Engineer: The target is the biliverdin-producing heme oxygenase from Sphingomonas.

Target sequence: MTPRQALKAATDDVHHLLDTMLSGLTLSNPADYRRFLLIQARVVPPLERALDAFGMADHVPGWAEHRRAGLLQQDLAQLGEPMPAEVRIDPFETLGQALGAAYVLEGSRLGGRILERNVGPEMPTTFLHPKEQKAAWPALVDTIDTGLYADGLEEAKSAARQCFVAFLGVAREAGLQ

Starting binder sequence: MEYTFNEVLDIIEEEVEEEKKEIVRGYKQNGQGLTTKQLLILARGFQDLDEEDIKEAIKEVKS

Co-folded model of the target and the binder:
């Protein structure tokens, strides 16, 4: 089992639960789409800042080009929504922790592209479909598999689960079941 | 507003590296409408182009 496969296995339950909660939103409905983006806006920006502060760009080729927090702000501004209060994300202390959190953020991009098709044609979708960003997933997986084979995998599992739990908590506060 | 299995694979094909697009095309099949939950299951299963992940996701969607 590769480190990436171990991360998937360690987080499958909370990932499935989050997907189930989010699939309760009808993204063609503007109110549900605003709720979806507000959930993301509470978690994604502080996670990205914590990864930046850790220096993730020094570990994952192309990482510096993957920020979506500004895209969330743009989309929400077009919808008349201010950025919401963020959750607290503690600084990452190890590469394992940072890779676990990055796994969760980058693993969501394909789902975002698929969800975009459910959104109304006049709604802003730069967060769901960042047209000027390269896919970072292959480089991230290579870094996970080479960087965690000997040490740090348990820290990565714990950090990835905590990221999913943060999304779940915000989704529940937004009224999703 | 349901989407077919092949419509999901079209999105995945667009997002993967050029040399891996043929792998995605190989999973295309006669599709039927999928719920949003099923679409997300497929997205997660195809994320790494890992054969076991893909088989598990397809089995789950068809069950």
């Amino acid at each position: 089992m590769t480190p990436r496969q171990a991360l998937k296995a360690a987080t499958d339950d909370v990932h499935h639960l989050l997907d189930t909660m989010l699939s309760g939103l009808t993204l063609s409905n503007p109110a549900d789409y605003r709720r979806f983006l507000l959930i993301q806006a509470r978690v994604v920006p502080p996670l990205e800042r914590a990864l930046d502060a850790f220096g993730m760009a020094d570990h994952v080729p192309g990482w510096a080009e993957h920020r979506r927090a500004g895209l969330l702000q743009q989309d929400l501004a077009q919808l008349g929504e201010p950025m919401p209060a963020e959750v607290r994300i503690d600084p990452f202390e190890t590469l394992g922790q940072a890779l676990g959190a990055a796994y969760v953020l980058e693993g969501s991009r394909l789902g975002g592209r698929i969800l975009e098709r459910n959104v109304g044609p006049e709604m802003p979708t730069t967060f769901l479909h960042p047209k000027e960003q390269k896919a970072a997933w292959p480089a991230l997986v290579d870094t996970i598999d080479t960087g965690l084979y000997a040490d740090g995998l348990e820290e990565a599992k714990s950090a990835a689960r905590q990221c999913f739990v943060a999304f779940l908590g915000v989704a529940r506060e937004a009224g999703l079941q | 507003m349901e989407y077919t299995f092949n419509e999901v694979l079209d999105i995945i094909e667009e997002e993967v590296e050029e040399e891996k697009k043929e792998i995605v095309r190989g999973y295309k099949q006669n599709g039927q409408g999928l719920t949003t939950k099923q679409l997300l299951i497929l997205a997660r299963g195809f994320q790494d182009l890992d054969e076991e992940d893909i088989k598990e996701a397809i089995k789950e969607v068809k069950s």

Analyst: Every structure and binding outcome here is a computed prediction, with no measurement behind it.

Engineer: The first step is T36V, in the binder's third helix. What happens?

Analyst: Predicted affinity increases. The starting design has no reliable placement on the target, whereas the variant settles with V36 against target S23. Valine keeps threonine's branched shape but has a methyl in place of the hydroxyl, which may make this spot easier to bury. This design becomes the template, the best so far, on which the next substitution is made.

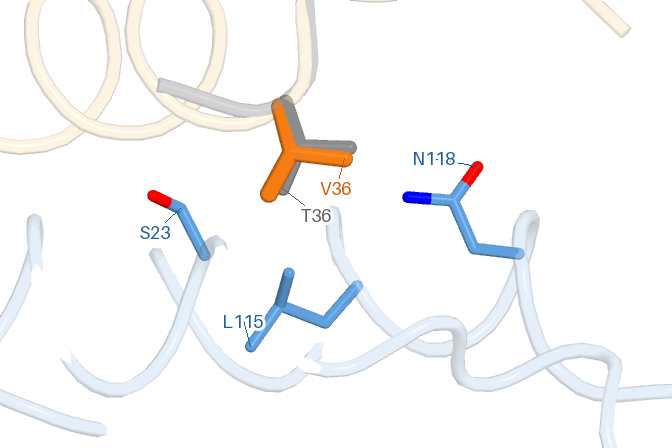
T36V near target S23, L115 and N118, with the old side chain gray, the new one orange and the target's residues blue. These views use one predicted model apiece and draw its polar contacts as dashes; the text follows the consensus of the predictions, so the two can differ.

Engineer: What about K37M, next door?

Analyst: Predicted affinity stays about the same. K37 only grazes target H16, T20 and S23, while methionine lies against those and D19 too. The patch is polar, so a nonpolar side chain may earn little by covering it. The template keeps K37.

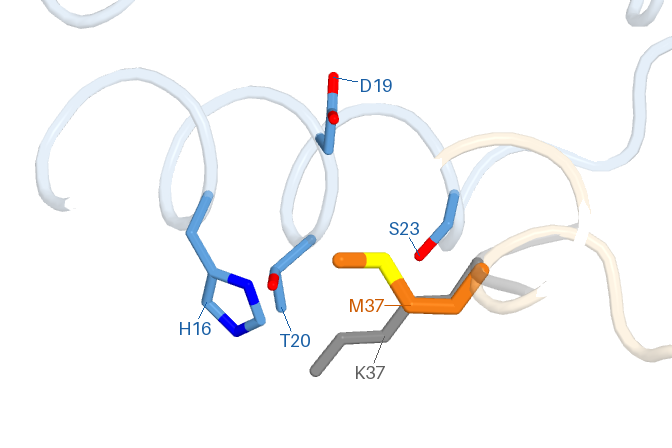
K37M with target H16, D19, T20 and S23.

Engineer: And I12F, in the first helix?

Analyst: That decreases predicted affinity. Isoleucine rests against target L110 and I114, and with phenylalanine the binder's placement becomes uncertain. Both are hydrophobic, so the likely difficulty is the shape of the larger, flat ring. I12 stays.

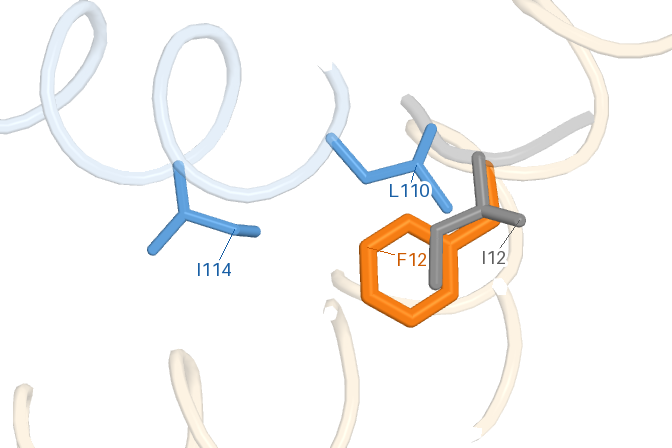
I12F with target L110 and I114.

Engineer: Back in the third helix, how does A43I fare?

Analyst: Predicted affinity decreases sharply. Alanine's methyl touches target L110, and the isoleucine variant has no dependable bound arrangement. I infer that the helix runs too close to the target here to fit a branched side chain. Alanine remains.

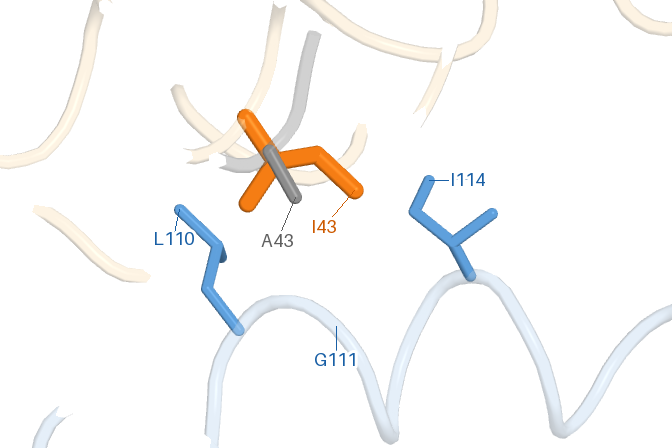
A43I with target L110, G111 and I114.

Engineer: What does Q47W do, a turn further along?

Analyst: It brings a large decrease in predicted affinity. Q47 sits against target W137 and hydrogen-bonds to it through the backbone. With tryptophan, the binder cannot be placed with confidence. An aromatic neighbor is no guarantee of stacking, and the bulky ring may simply lack room. We keep Q47.

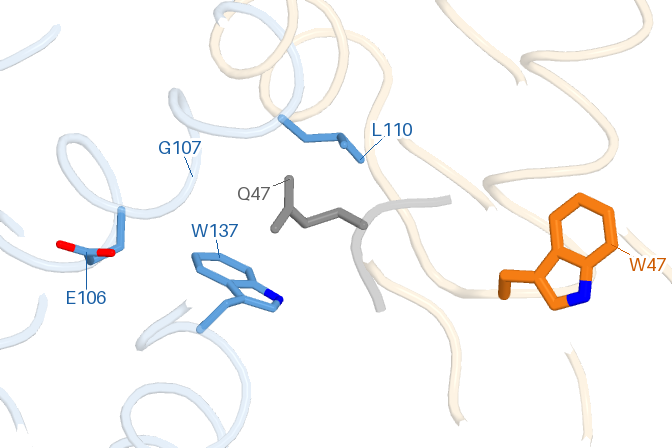
Q47W laid onto the earlier design's pose, with target E106, G107, L110 and W137.

Engineer: The next step is D48V, in the following loop.

Analyst: Predicted affinity is essentially unchanged. D48 forms a salt bridge with target R4 and a hydrogen bond with W137. Valine gives those up and lies against target R4, Q5 and K8.

Elsewhere, binder E17 picks up a salt bridge to R4. Binder Y3 leaves target I114 and hydrogen-bonds to N118, and binder I11 shifts from I114 to target L110. These gains and losses may cancel. D48 stays in the template.

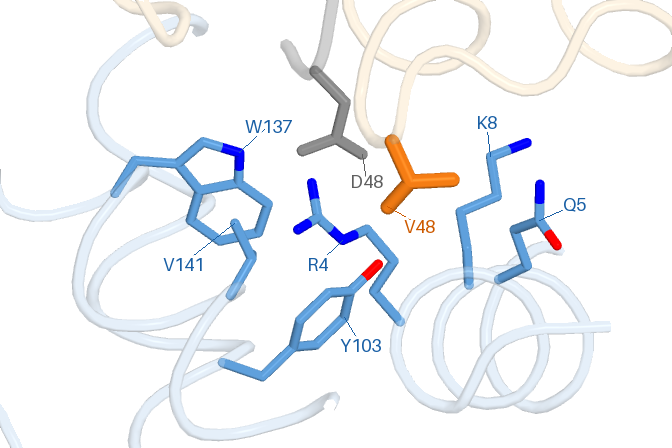
D48V with target R4, Q5, K8, Y103, W137 and V141.

Engineer: How about Q32E, in the loop before the third helix?

Analyst: Predicted affinity increases. Neither glutamine nor glutamate makes a lasting contact with the target, so the contacts don't explain the gain. The added negative charge could affect the binder's own loop or act at long range, but that is conjecture. The template now carries T36V/Q32E.

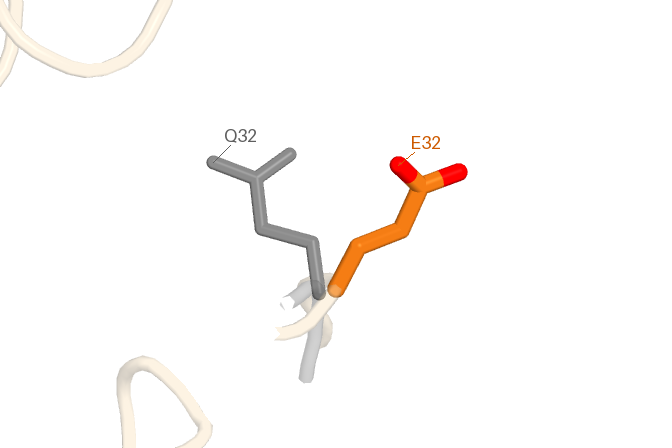
Q32E, with no target residue close enough to be drawn.

Engineer: And D53E, in the fourth helix?

Analyst: The result is a decrease in predicted affinity. D53 pairs with target R4 and touches K8. Glutamate keeps those contacts and adds a salt bridge to K8. However, binder V8 loses target I114, binder E17 loses target P138, and binder Q47 loses its backbone hydrogen bond to target W137. The longer side chain may nudge the whole binder out of position, costing more than the new pairing gains. D53 is retained.

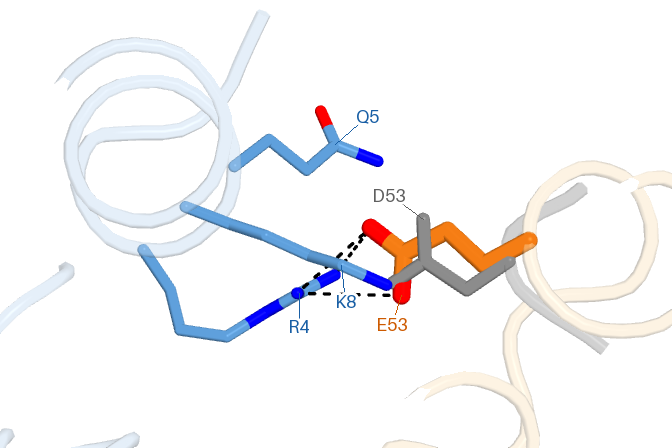
D53E with target R4, Q5 and K8.

Engineer: What does I12F do on this template?

Analyst: Predicted affinity decreases steeply. I12 touches target L110 here, and phenylalanine reaches I114 as well, but the salt bridge between binder E7 and target R117 disappears. The ring may disturb how the first helix sits. Isoleucine stays.

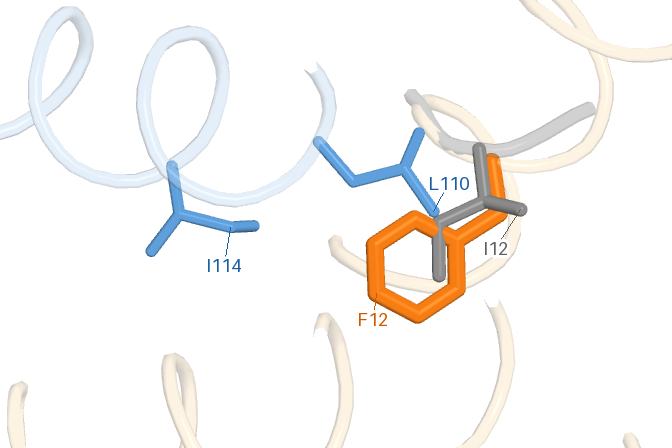
I12F beside target L110 and I114.

Engineer: What comes of L39A, in the third helix?

Analyst: A large increase in predicted affinity. L39 leans on target I114, which alanine only brushes. In exchange, binder L40 and A43 both come into contact with I114, although binder Y3 loses a hydrogen bond to the backbone of target R117. Leucine may have been acting as a spacer, so that trimming it lets the helix seat better. The template becomes T36V/Q32E/L39A.

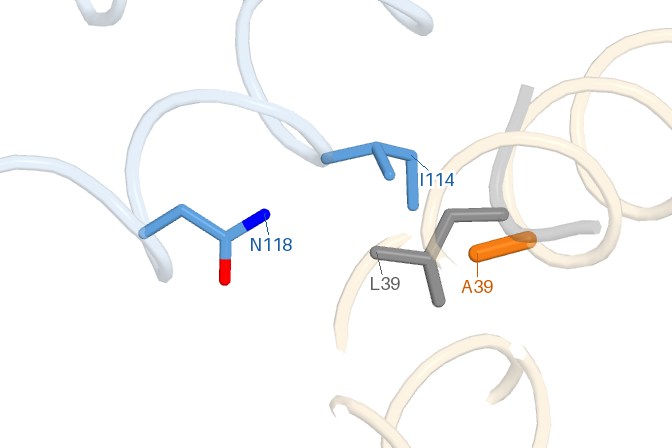
L39A with target I114 and N118.

Engineer: Near the N-terminus, what about E2N?

Analyst: There is no real change in predicted affinity. E2 has no persistent partner on the target, while asparagine touches target N118 and hydrogen-bonds to it. A bond at a chain end, probably exposed and competing with water, may be worth little. E2 is kept.

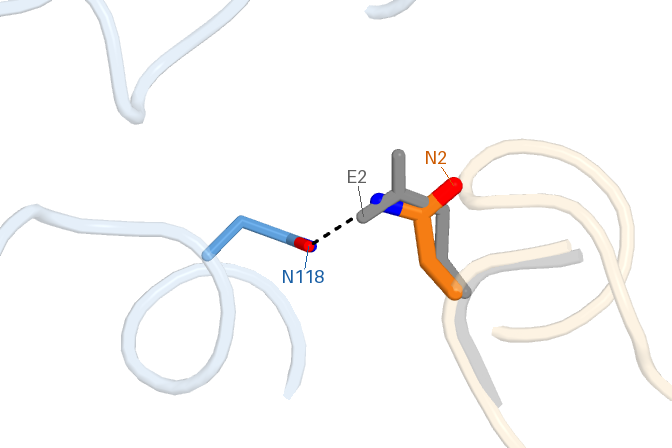
E2N with target N118.

Engineer: And D50E, in the loop before the fourth helix?

Analyst: Predicted affinity holds about level. D50 is only just within reach of target R4 and Q5. The longer glutamate forms a salt bridge with R4, and binder E2 gains a backbone hydrogen bond to target R117. Since binder D48 and D53 already pair with R4, another acid may add little. The template is unchanged.

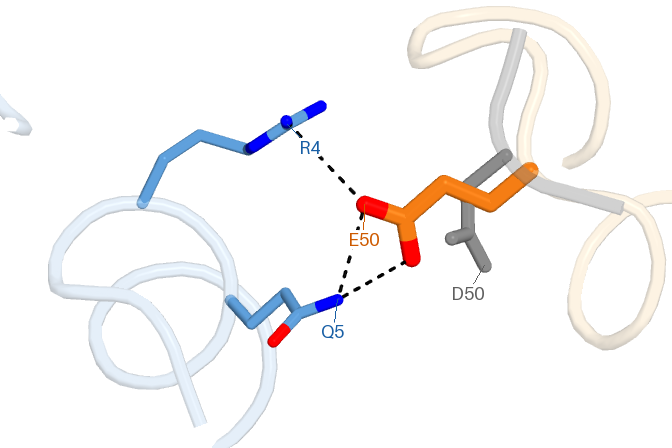
D50E with target R4 and Q5.

Engineer: What if the charge is reversed, with D50R?

Analyst: Again predicted affinity hardly moves. Arginine lies against target Q5, and binder M1 and E2 gain contacts with target R117. Meanwhile, binder E17 loses target P138, binder D48 no longer nestles against target W137, and binder D53 loses its salt bridge to target R4. With either charge tolerated, position 50 looks peripheral. D50 remains.

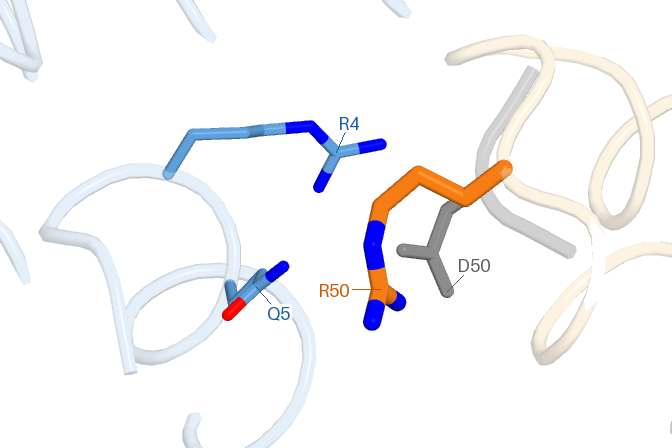
D50R with target R4 and Q5.

Engineer: How does L40F turn out, in the third helix?

Analyst: Predicted affinity decreases. Leucine sits among target D19, G111, I114 and L115, and phenylalanine touches the very same residues, so the contacts alone don't show why. The rigid ring may fit this space less comfortably than leucine does. L40 stays.

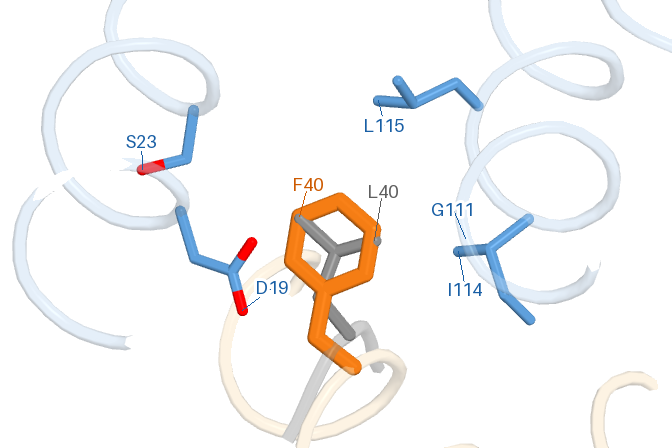
L40F with target D19, S23, G111, I114 and L115.

Engineer: And I12F, now that position 39 is alanine?

Analyst: It decreases predicted affinity here too. Phenylalanine again extends the contact from target L110 to I114, this time with no evident loss elsewhere. The broken salt bridge seen earlier therefore can't be the whole explanation. A poor fit of the ring itself would be consistent with all three templates. We keep I12.

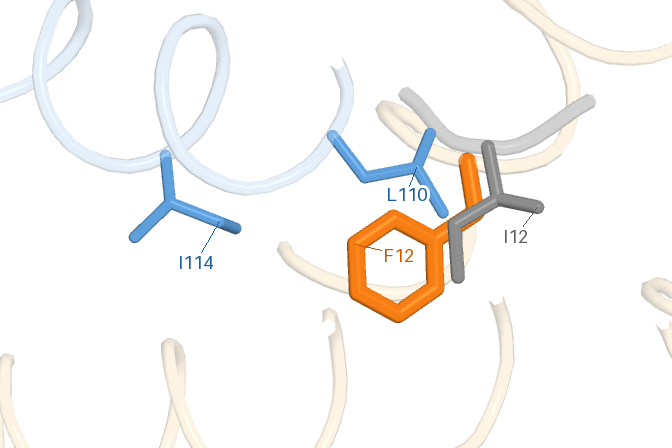
I12F alongside target L110 and I114.

Engineer: What happens with A43W?

Analyst: Predicted affinity decreases by a wide margin. A43 now touches target L110 and I114, and tryptophan adds G111. But binder Y3 draws away from target N118, and binder I12 and E15 both lose target L110. The ring appears to wedge the first helix away. Together with A43I, this suggests the space suits only a small residue, so alanine stays.

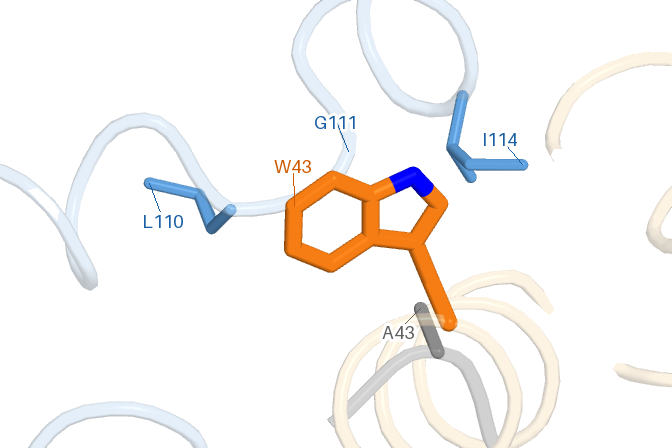
A43W with target L110, G111 and I114.

Engineer: Which design is best overall?

Analyst: The T36V/Q32E/L39A template. Its predicted affinity is far above that of the start, and its interface is modelled with confidence.

Final binder sequence: MEYTFNEVLDIIEEEVEEEKKEIVRGYKQNGEGLTVKQALILARGFQDLDEEDIKEAIKEVKS

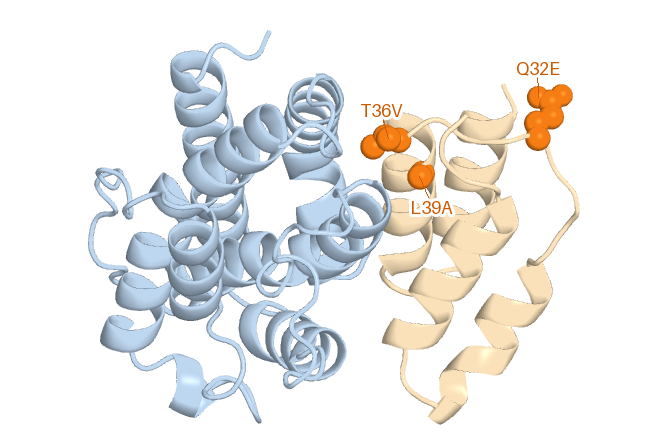
The final complex, with the target pale blue, the binder pale orange and the side chains that differ from the start as orange spheres.

Engineer: So what does this target want from a binder?

Analyst: The predictions favor a close, mostly aliphatic fit over target L110, G111, I114 and L115. Binder I11, I12, L40 and A43 cover that patch, with medium-sized side chains at the first three positions and a small one at 43. Binder Y3 adds an aromatic contact and hydrogen bonds to target N118 and the I114 backbone. Alanine is preferred to leucine at binder position 39, valine to threonine at 36 and, for unclear reasons, glutamate to glutamine at 32.

Around that patch, the model pairs complementary charges. Binder E7 meets target R117, binder E14 and E15 meet target R113, binder R44 meets target D12, and binder D48 and D53 meet target R4. Binder Q47 and D48 lie against target W137, and binder K37 hydrogen-bonds to target T20. Several of these positions are never varied, and D48 can give way to valine, so individual pairings may be dispensable.

The predictions argue against extra bulk at binder positions 12, 40, 43 and 47, and against lengthening the acid at 53. New contacts at 2, 37 and 50 bring no clear predicted gain. An added contact is best judged by what happens to the rest of the interface.